# Designing a minibinder for an ArnR1-like winged helix-turn-helix protein

The target is an ArnR1-like winged helix-turn-helix domain-containing protein from Methanosarcinales.

Target sequence: MKDNNDVVNIMDKLIGFVTGNPKREKILCALDSKQAVSSSRVAKTAHIIEASTEKILLELVENGLAKSVEDAYSLTETGREIKGRIEGFR

Starting binder: NSEEEFLENASRPESRAGIAQVAVKILPFLEGREEGSREEVKRMLIAMTKALIERARKNGFDDYERLARSLLRVVESA

This is the structural model for those sequences.
Amino acid sequence: MKDNNDVVNIMDKLIGFVTGNPKREKILCALDSKQAVSSSRVAKTAHIIEASTEKILLELVENGLAKSVEDAYSLTETGREIKGRIEGFR
Amino acid sequence: NSEEEFLENASRPESRAGIAQVAVKILPFLEGREEGSREEVKRMLIAMTKALIERARKNGFDDYERLARSLLRVVESA
Repeated sequence: MKDNNDVVNIMDKLIGFVTGNPKREKILCALDSKQAVSSSRVAKTAHIIEASTEKILLELVENGLAKSVEDAYSLTETGREIKGRIEGFR
Repeated sequence: NSEEEFLENASRPESRAGIAQVAVKILPFLEGREEGSREEVKRMLIAMTKALIERARKNGFDDYERLARSLLRVVESA
């Protein structure tokens, strides 16, 4: 059906936004939806320098995939769904 | 590149996030993974999508409204 393609296209574009940058994918996958993770711990987990990690975390927040409380970050509902789909297509 | 055009045409971060949030909730419904009554879930998704359309109209972004209306058609035909 043509209308189903619109929702799939939106999801594919969100996935592509994440997977199109390997650092963004690593950082998203280092986050959790139940517990916030500091930027320095995300940087360690992802093996990415802290300045780049902070920039990418802010991009994820701007696009609704992450949220921040003080200096820690967690996945939004949207971010959790996108992470699950990325990991499920391995 | 239509990926970057989608992100740029939703000109405010909250508009992009709103479209993404609604799409993420519609997808399980299309895949038959809804929790509870399918009729009640469909009604809820229609209401959410209509609210998104109204917000898009009030903010004056025609491309954003057009995308939100396409989501409504998807939910209604499922």

All structures and shifts in binding described here are computed predictions, unconfirmed by measurement.

## Step 1: L7F+L67V

Is L7F+L67V predicted to bind more poorly than the starting design? No, about equally. The changes put an aromatic ring in a binder loop and shorten a side chain in helix 3. Neither design docks convincingly, so there are no reliable contacts to compare. The starting design remains the parent sequence, on which the next changes are made.

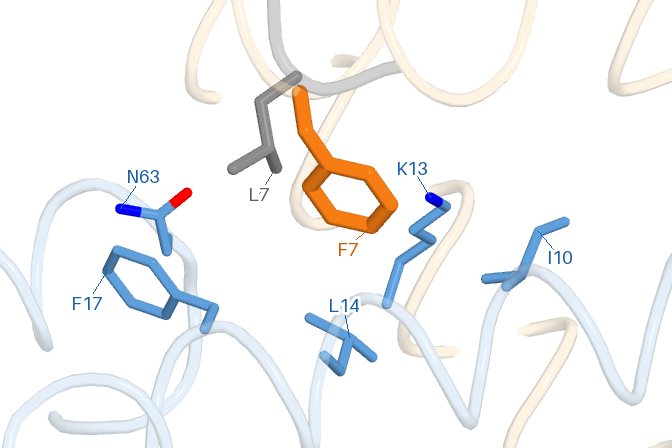
L7F near target I10, K13, L14, F17 and N63, with the old side chain gray, the new one orange and target residues blue. The close-ups each come from a single predicted structure, whose polar contacts are dashed; some don't hold up in repeat predictions, and the text doesn't count them.

## Step 2: K25R+E31W

Is K25R+E31W predicted to improve on the parent sequence? No, it is a step backward, and is dropped. In binder helix 1, one change keeps a positive charge and the other trades an acid for a bulky ring. Docking stays uncertain, leaving the loss unexplained.

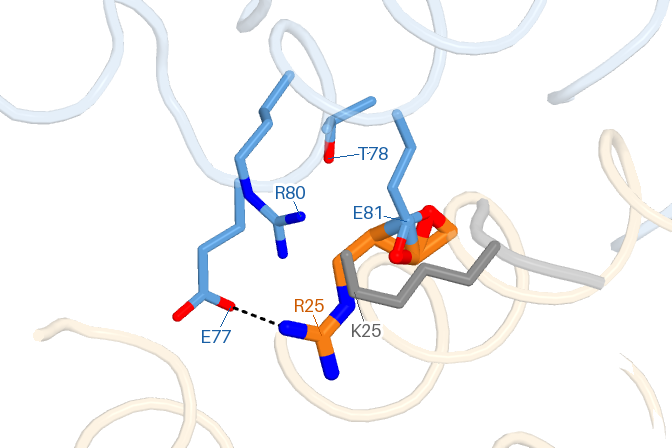
K25R near target E77, T78, R80 and E81, with the old binder laid onto the new pose.

## Step 3: I26T+L30F+R73Y

Is I26T+L30F+R73Y a stronger binder in the model? No, weaker, so it is discarded. Helix 1 gains a hydroxyl and a ring, while helix 3 loses a positive charge. With no dependable pose, the cause is unclear.

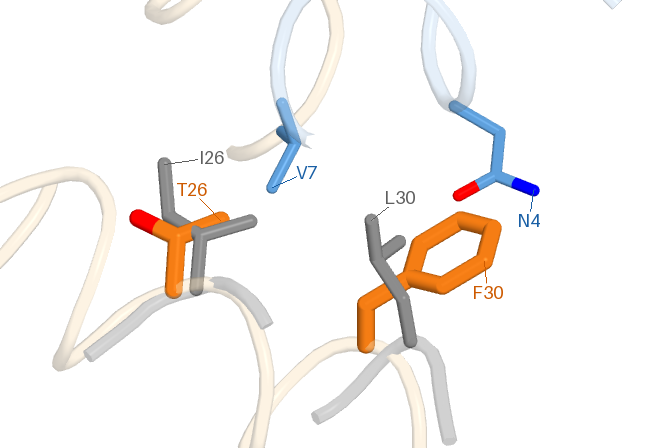
L30F and I26T beside target N4 and V7.

## Step 4: V24K

Is V24K expected to weaken or strengthen association with the target? It weakens it, and valine stays. Neither pose is trustworthy, but this lone change suggests that a long, charged side chain suits this helix 1 position less well than a compact hydrophobic one.

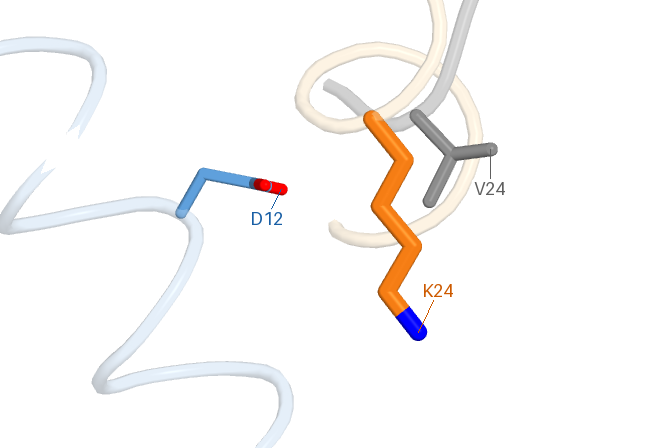
V24K near target D12, with the old binder laid onto the new pose.

## Step 5: L7E+A10V

Is L7E+A10V predicted to be a poorer binder? No, a better one, and it becomes the parent sequence. Neither loop residue makes a steady target contact, so any benefit is probably indirect, perhaps through the loop's shape.

The binder now has a defined pose. Its helix 3 lies against target D3, D6, V7 and I10, while helix 1 reaches target L14, T78 and R85.

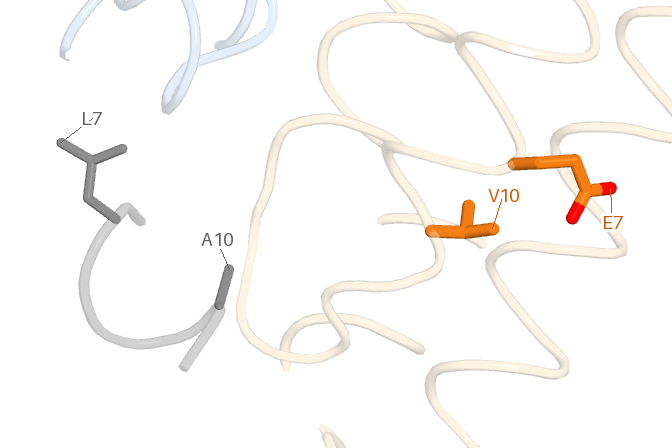
L7E and A10V, with the old binder laid onto the new pose and no target residue close enough to draw.

## Step 6: S70M+R73K

Does the model rate S70M+R73K an improvement? No, a setback, and it is not kept. In the parent sequence, S70 rests against target D3 and hydrogen-bonds to D6, while binder R73 forms a salt bridge with D3. The variant no longer docks reliably. Methionine lacks the hydroxyl, and lysine offers fewer hydrogen-bonding options than arginine; either could matter at this acidic patch.

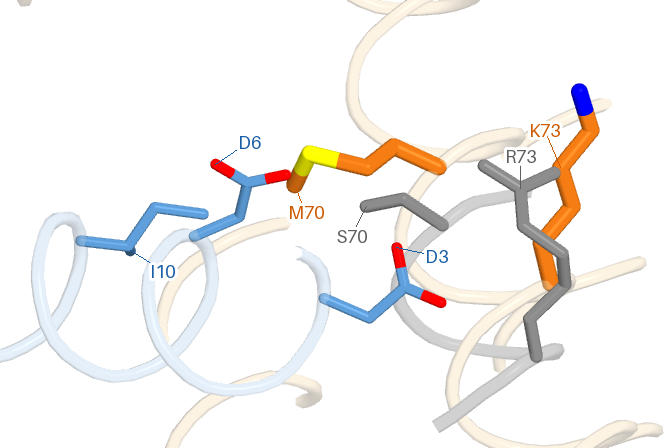
S70M and R73K beside target D3, D6 and I10.

## Step 7: E31Y+S70T

Is E31Y+S70T predicted to bind more strongly? No, far more weakly, so it is dropped. The pose becomes uncertain. Tyrosine cannot reproduce the salt bridge from binder E31 to target R85. Threonine keeps a hydroxyl, but its branch might sit awkwardly against target D3 and D6. The two effects cannot be separated.

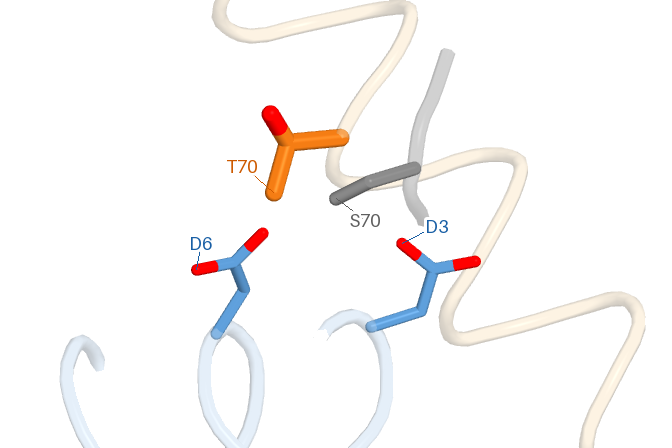
S70T beside target D3 and D6, with the variant laid onto the earlier pose.

## Step 8: E35D+S70R

Does E35D+S70R weaken or strengthen the modelled association? It does neither, and the parent sequence stands. Binder loop position 35 has no steady contact either way. R70 replaces serine's hydrogen bond to target D6 with a salt bridge, showing that a long side chain can fit here. Possibly offsetting this, position 70 leaves target D3, binder L71 loses target V7, and binder E5 loses target T76 and E77.

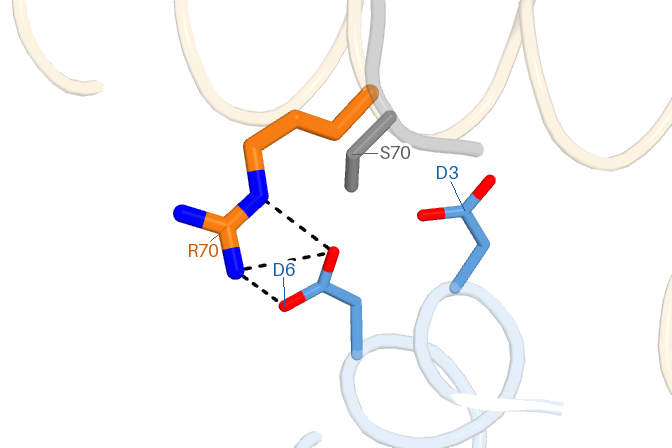
S70R beside target D3 and D6.

## Step 9: P28K+V74T

Is P28K+V74T expected to be a poorer binder? Yes, much poorer, and it is set aside. Binder P28 only grazes target E81 and R85, whereas V74 sits against target D3 and V7. The variant has no reliable pose. Threonine resembles valine in shape but brings a hydroxyl to a partly hydrophobic contact, a plausible cost, though this pair alone cannot establish it.

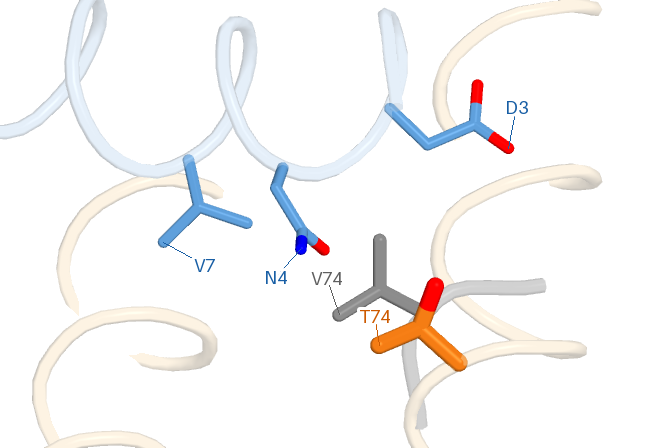
V74T beside target D3, N4 and V7, with the variant laid onto the earlier pose.

## Step 10: Q21S+P28K+R57E

Is Q21S+P28K+R57E predicted to be an improvement? Yes, a large one, and it becomes the parent sequence. Binder K28 forms a salt bridge with target E77, which proline could not. S21 only brushes target T78, as glutamine did, and position 57 in helix 2 still makes no steady contact.

The gain comes even though binder S2 and E5 lose their contacts around target T76 and E77, and binder E31 approaches the like-charged target E81. The new bridge is an appealing explanation, but it is not isolated. Lysine's presence here does point toward V74T as the trouble in step 9.

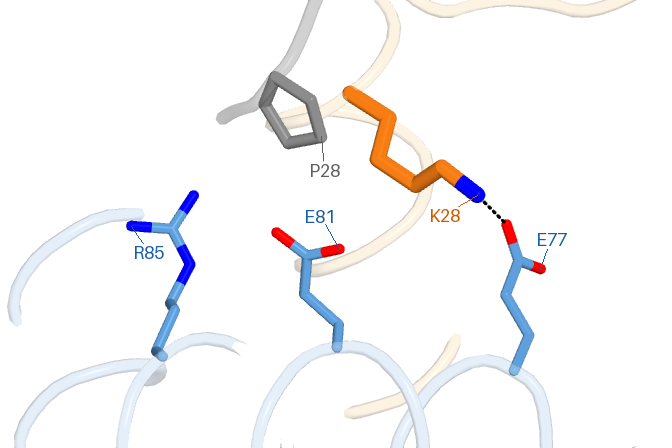
P28K beside target E77, E81 and R85.

## Step 11: K28P+L67F

Is K28P+L67F a stronger binder by prediction? No, far weaker, and it is discarded. Restoring proline removes the bridge to target E77, while phenylalanine may crowd the spot where binder L67 meets target D6 and I10. Docking becomes unreliable. An earlier parent sequence docked with P28, which casts some suspicion on the ring.

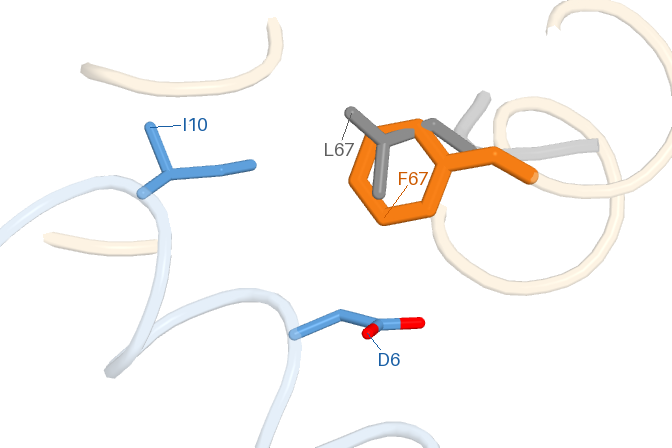
L67F beside target D6 and I10, with the variant laid onto the earlier pose.

## Step 12: A20F

Is A20F predicted to weaken or strengthen the association? Neither, so alanine stays. Binder A20 touches target L14, and phenylalanine extends that contact to I10 and N63, while binder L67 loses touch with target D6. There is evidently room for a ring, but covering more surface brings no net benefit.

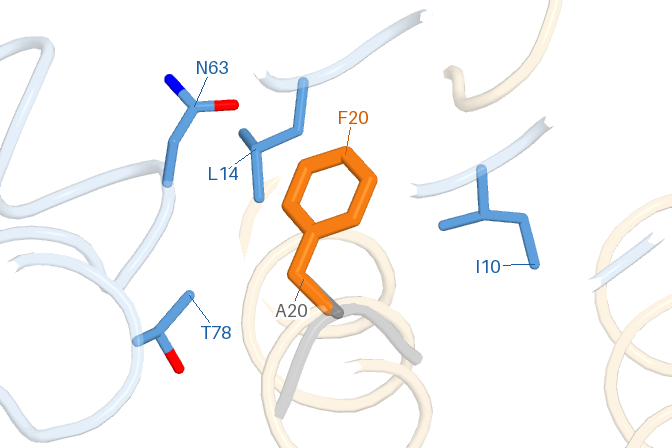
A20F among target I10, L14, N63 and T78.

## Step 13: R16A+V24S+E31Y

Is R16A+V24S+E31Y a poorer binder in the model? Yes, by a wide margin, and it is dropped. The pose is no longer dependable, and three helix 1 contacts are at stake: R16's hydrogen bond to target N63, V24's packing against target M11, T78 and E81, and E31's bridge to target R85. No single change can be blamed, although V24S echoes step 4 in making that position polar.

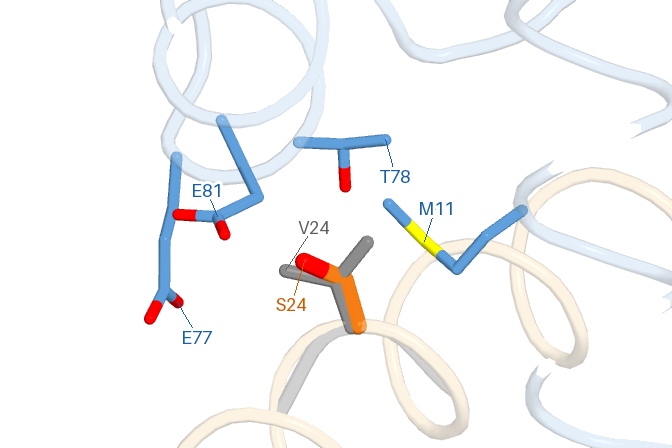
V24S beside target M11, E77, T78 and E81, with the variant laid onto the earlier pose.

## Step 14: S70N+R73W

Is S70N+R73W expected to improve on the parent sequence? No, it is a large step backward and is not kept. Binder S70 now hydrogen-bonds to both target D3 and D6, and R73 bridges to D3. The variant docks without confidence. Asparagine may miss serine's bonding geometry, and tryptophan cannot supply arginine's charge.

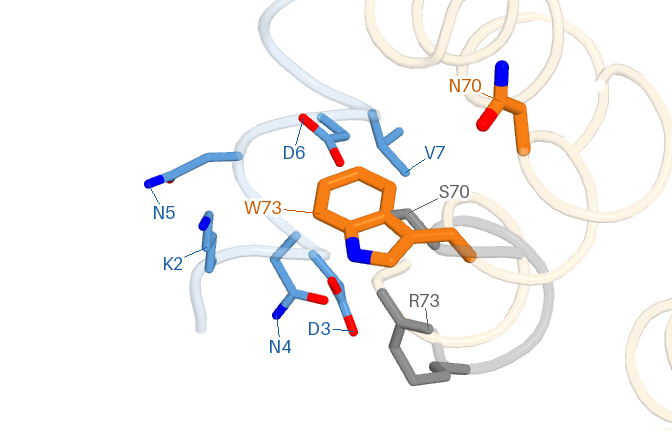
S70N and R73W beside target K2 through V7, with the variant laid onto the earlier pose.

## Step 15: L27M

Is L27M predicted to be a stronger binder? Yes, stronger, and it becomes the parent sequence. In binder helix 1, L27 lies against target V7 and M11. Methionine keeps both contacts and also reaches V8. This change stands alone, so it earns the credit; its longer, flexible chain probably follows the hydrophobic surface better.

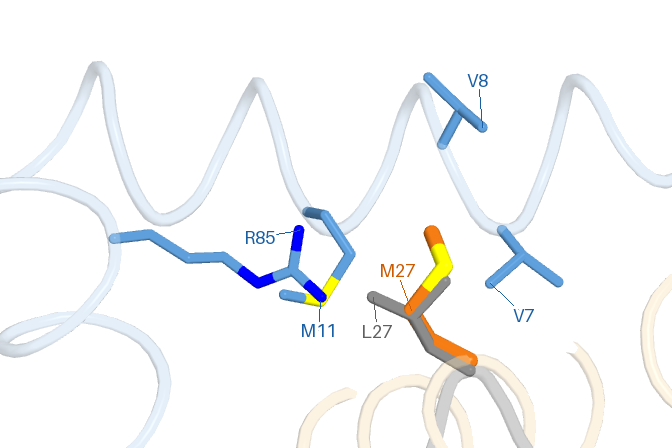
L27M beside target V7, V8, M11 and R85.

## Step 16: E31P+L67F

Does E31P+L67F weaken or strengthen the computed association? It weakens it greatly, and is discarded. No convincing pose remains. Proline removes the bridge to target R85 and may distort binder helix 1. L67F again puts a ring against target D6 and I10, this time with K28 intact, though either change could be responsible.

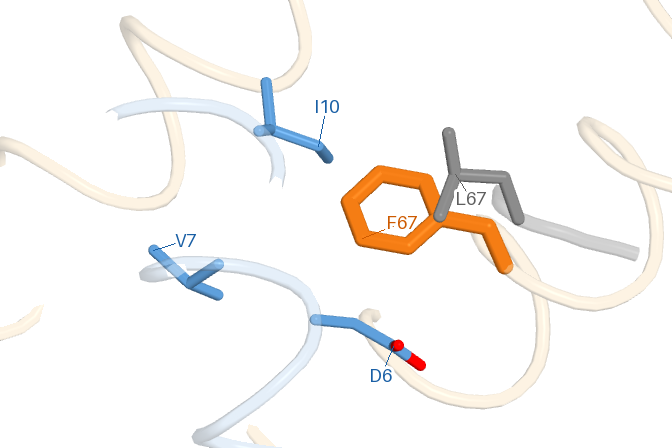
L67F beside target D6, V7 and I10, with the variant laid onto the earlier pose.

## Step 17: S15A+E54R

Is S15A+E54R predicted to be a poorer binder? No, a better one, and both changes are kept. Neither position steadily touches the target before or after, so contacts do not explain the gain. Alanine might stabilize binder helix 1, or the charge reversal in helix 2 might help indirectly.

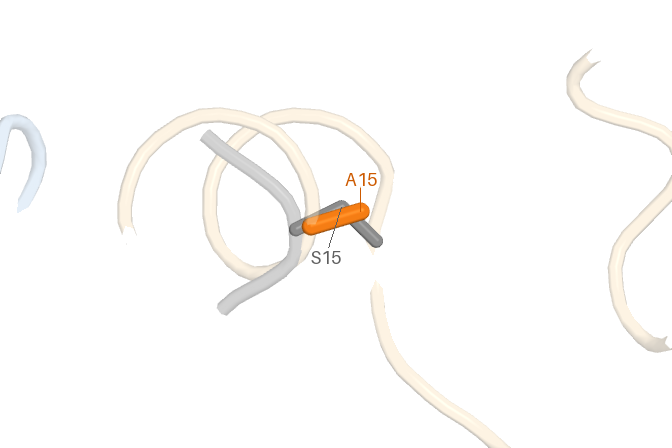
S15A, with no target residue close enough to draw.

## What this target wants

The best design carries L7E+A10V+S15A+Q21S+L27M+P28K+E54R+R57E. It has a confidently modelled interface and is predicted to bind far better than the starting design.

Final binder: NSEEEFEENVSRPEARAGIASVAVKIMKFLEGREEGSREEVKRMLIAMTKALIRRAEKNGFDDYERLARSLLRVVESA

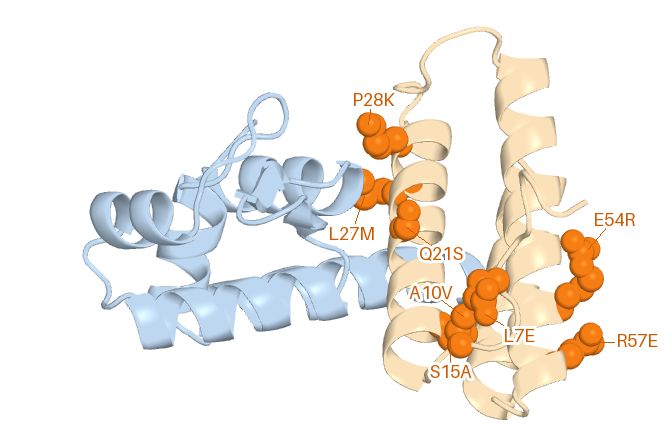
The final complex, with the target pale blue, the binder pale orange and side chains that differ from the start as orange spheres.

The predictions favor a hydrophobic core of modestly sized side chains. Binder A20, A23, V24, M27, L67, L71 and V74 cover target V7, I10, M11 and L14. Methionine outperforms leucine at 27, although only its contact with target V7 persists in the final model.

Around that core, they favor complementary polar groups. Binder S70 hydrogen-bonds to target D3 and D6, and R73 bridges to D3; arginine at 70 also appears tolerable. Binder K25 and K28 pair with target E77, while binder R33 and E31 pair with target E81 and R85, respectively, despite nearby like charges.

The predictions disfavor lysine at binder position 24. Less certainly, since these changes never come alone, they argue against serine at 24, threonine at 74, phenylalanine at 67, and replacing E31 or R73. Extra bulk at 20 gains nothing, while positions away from the interface can still matter.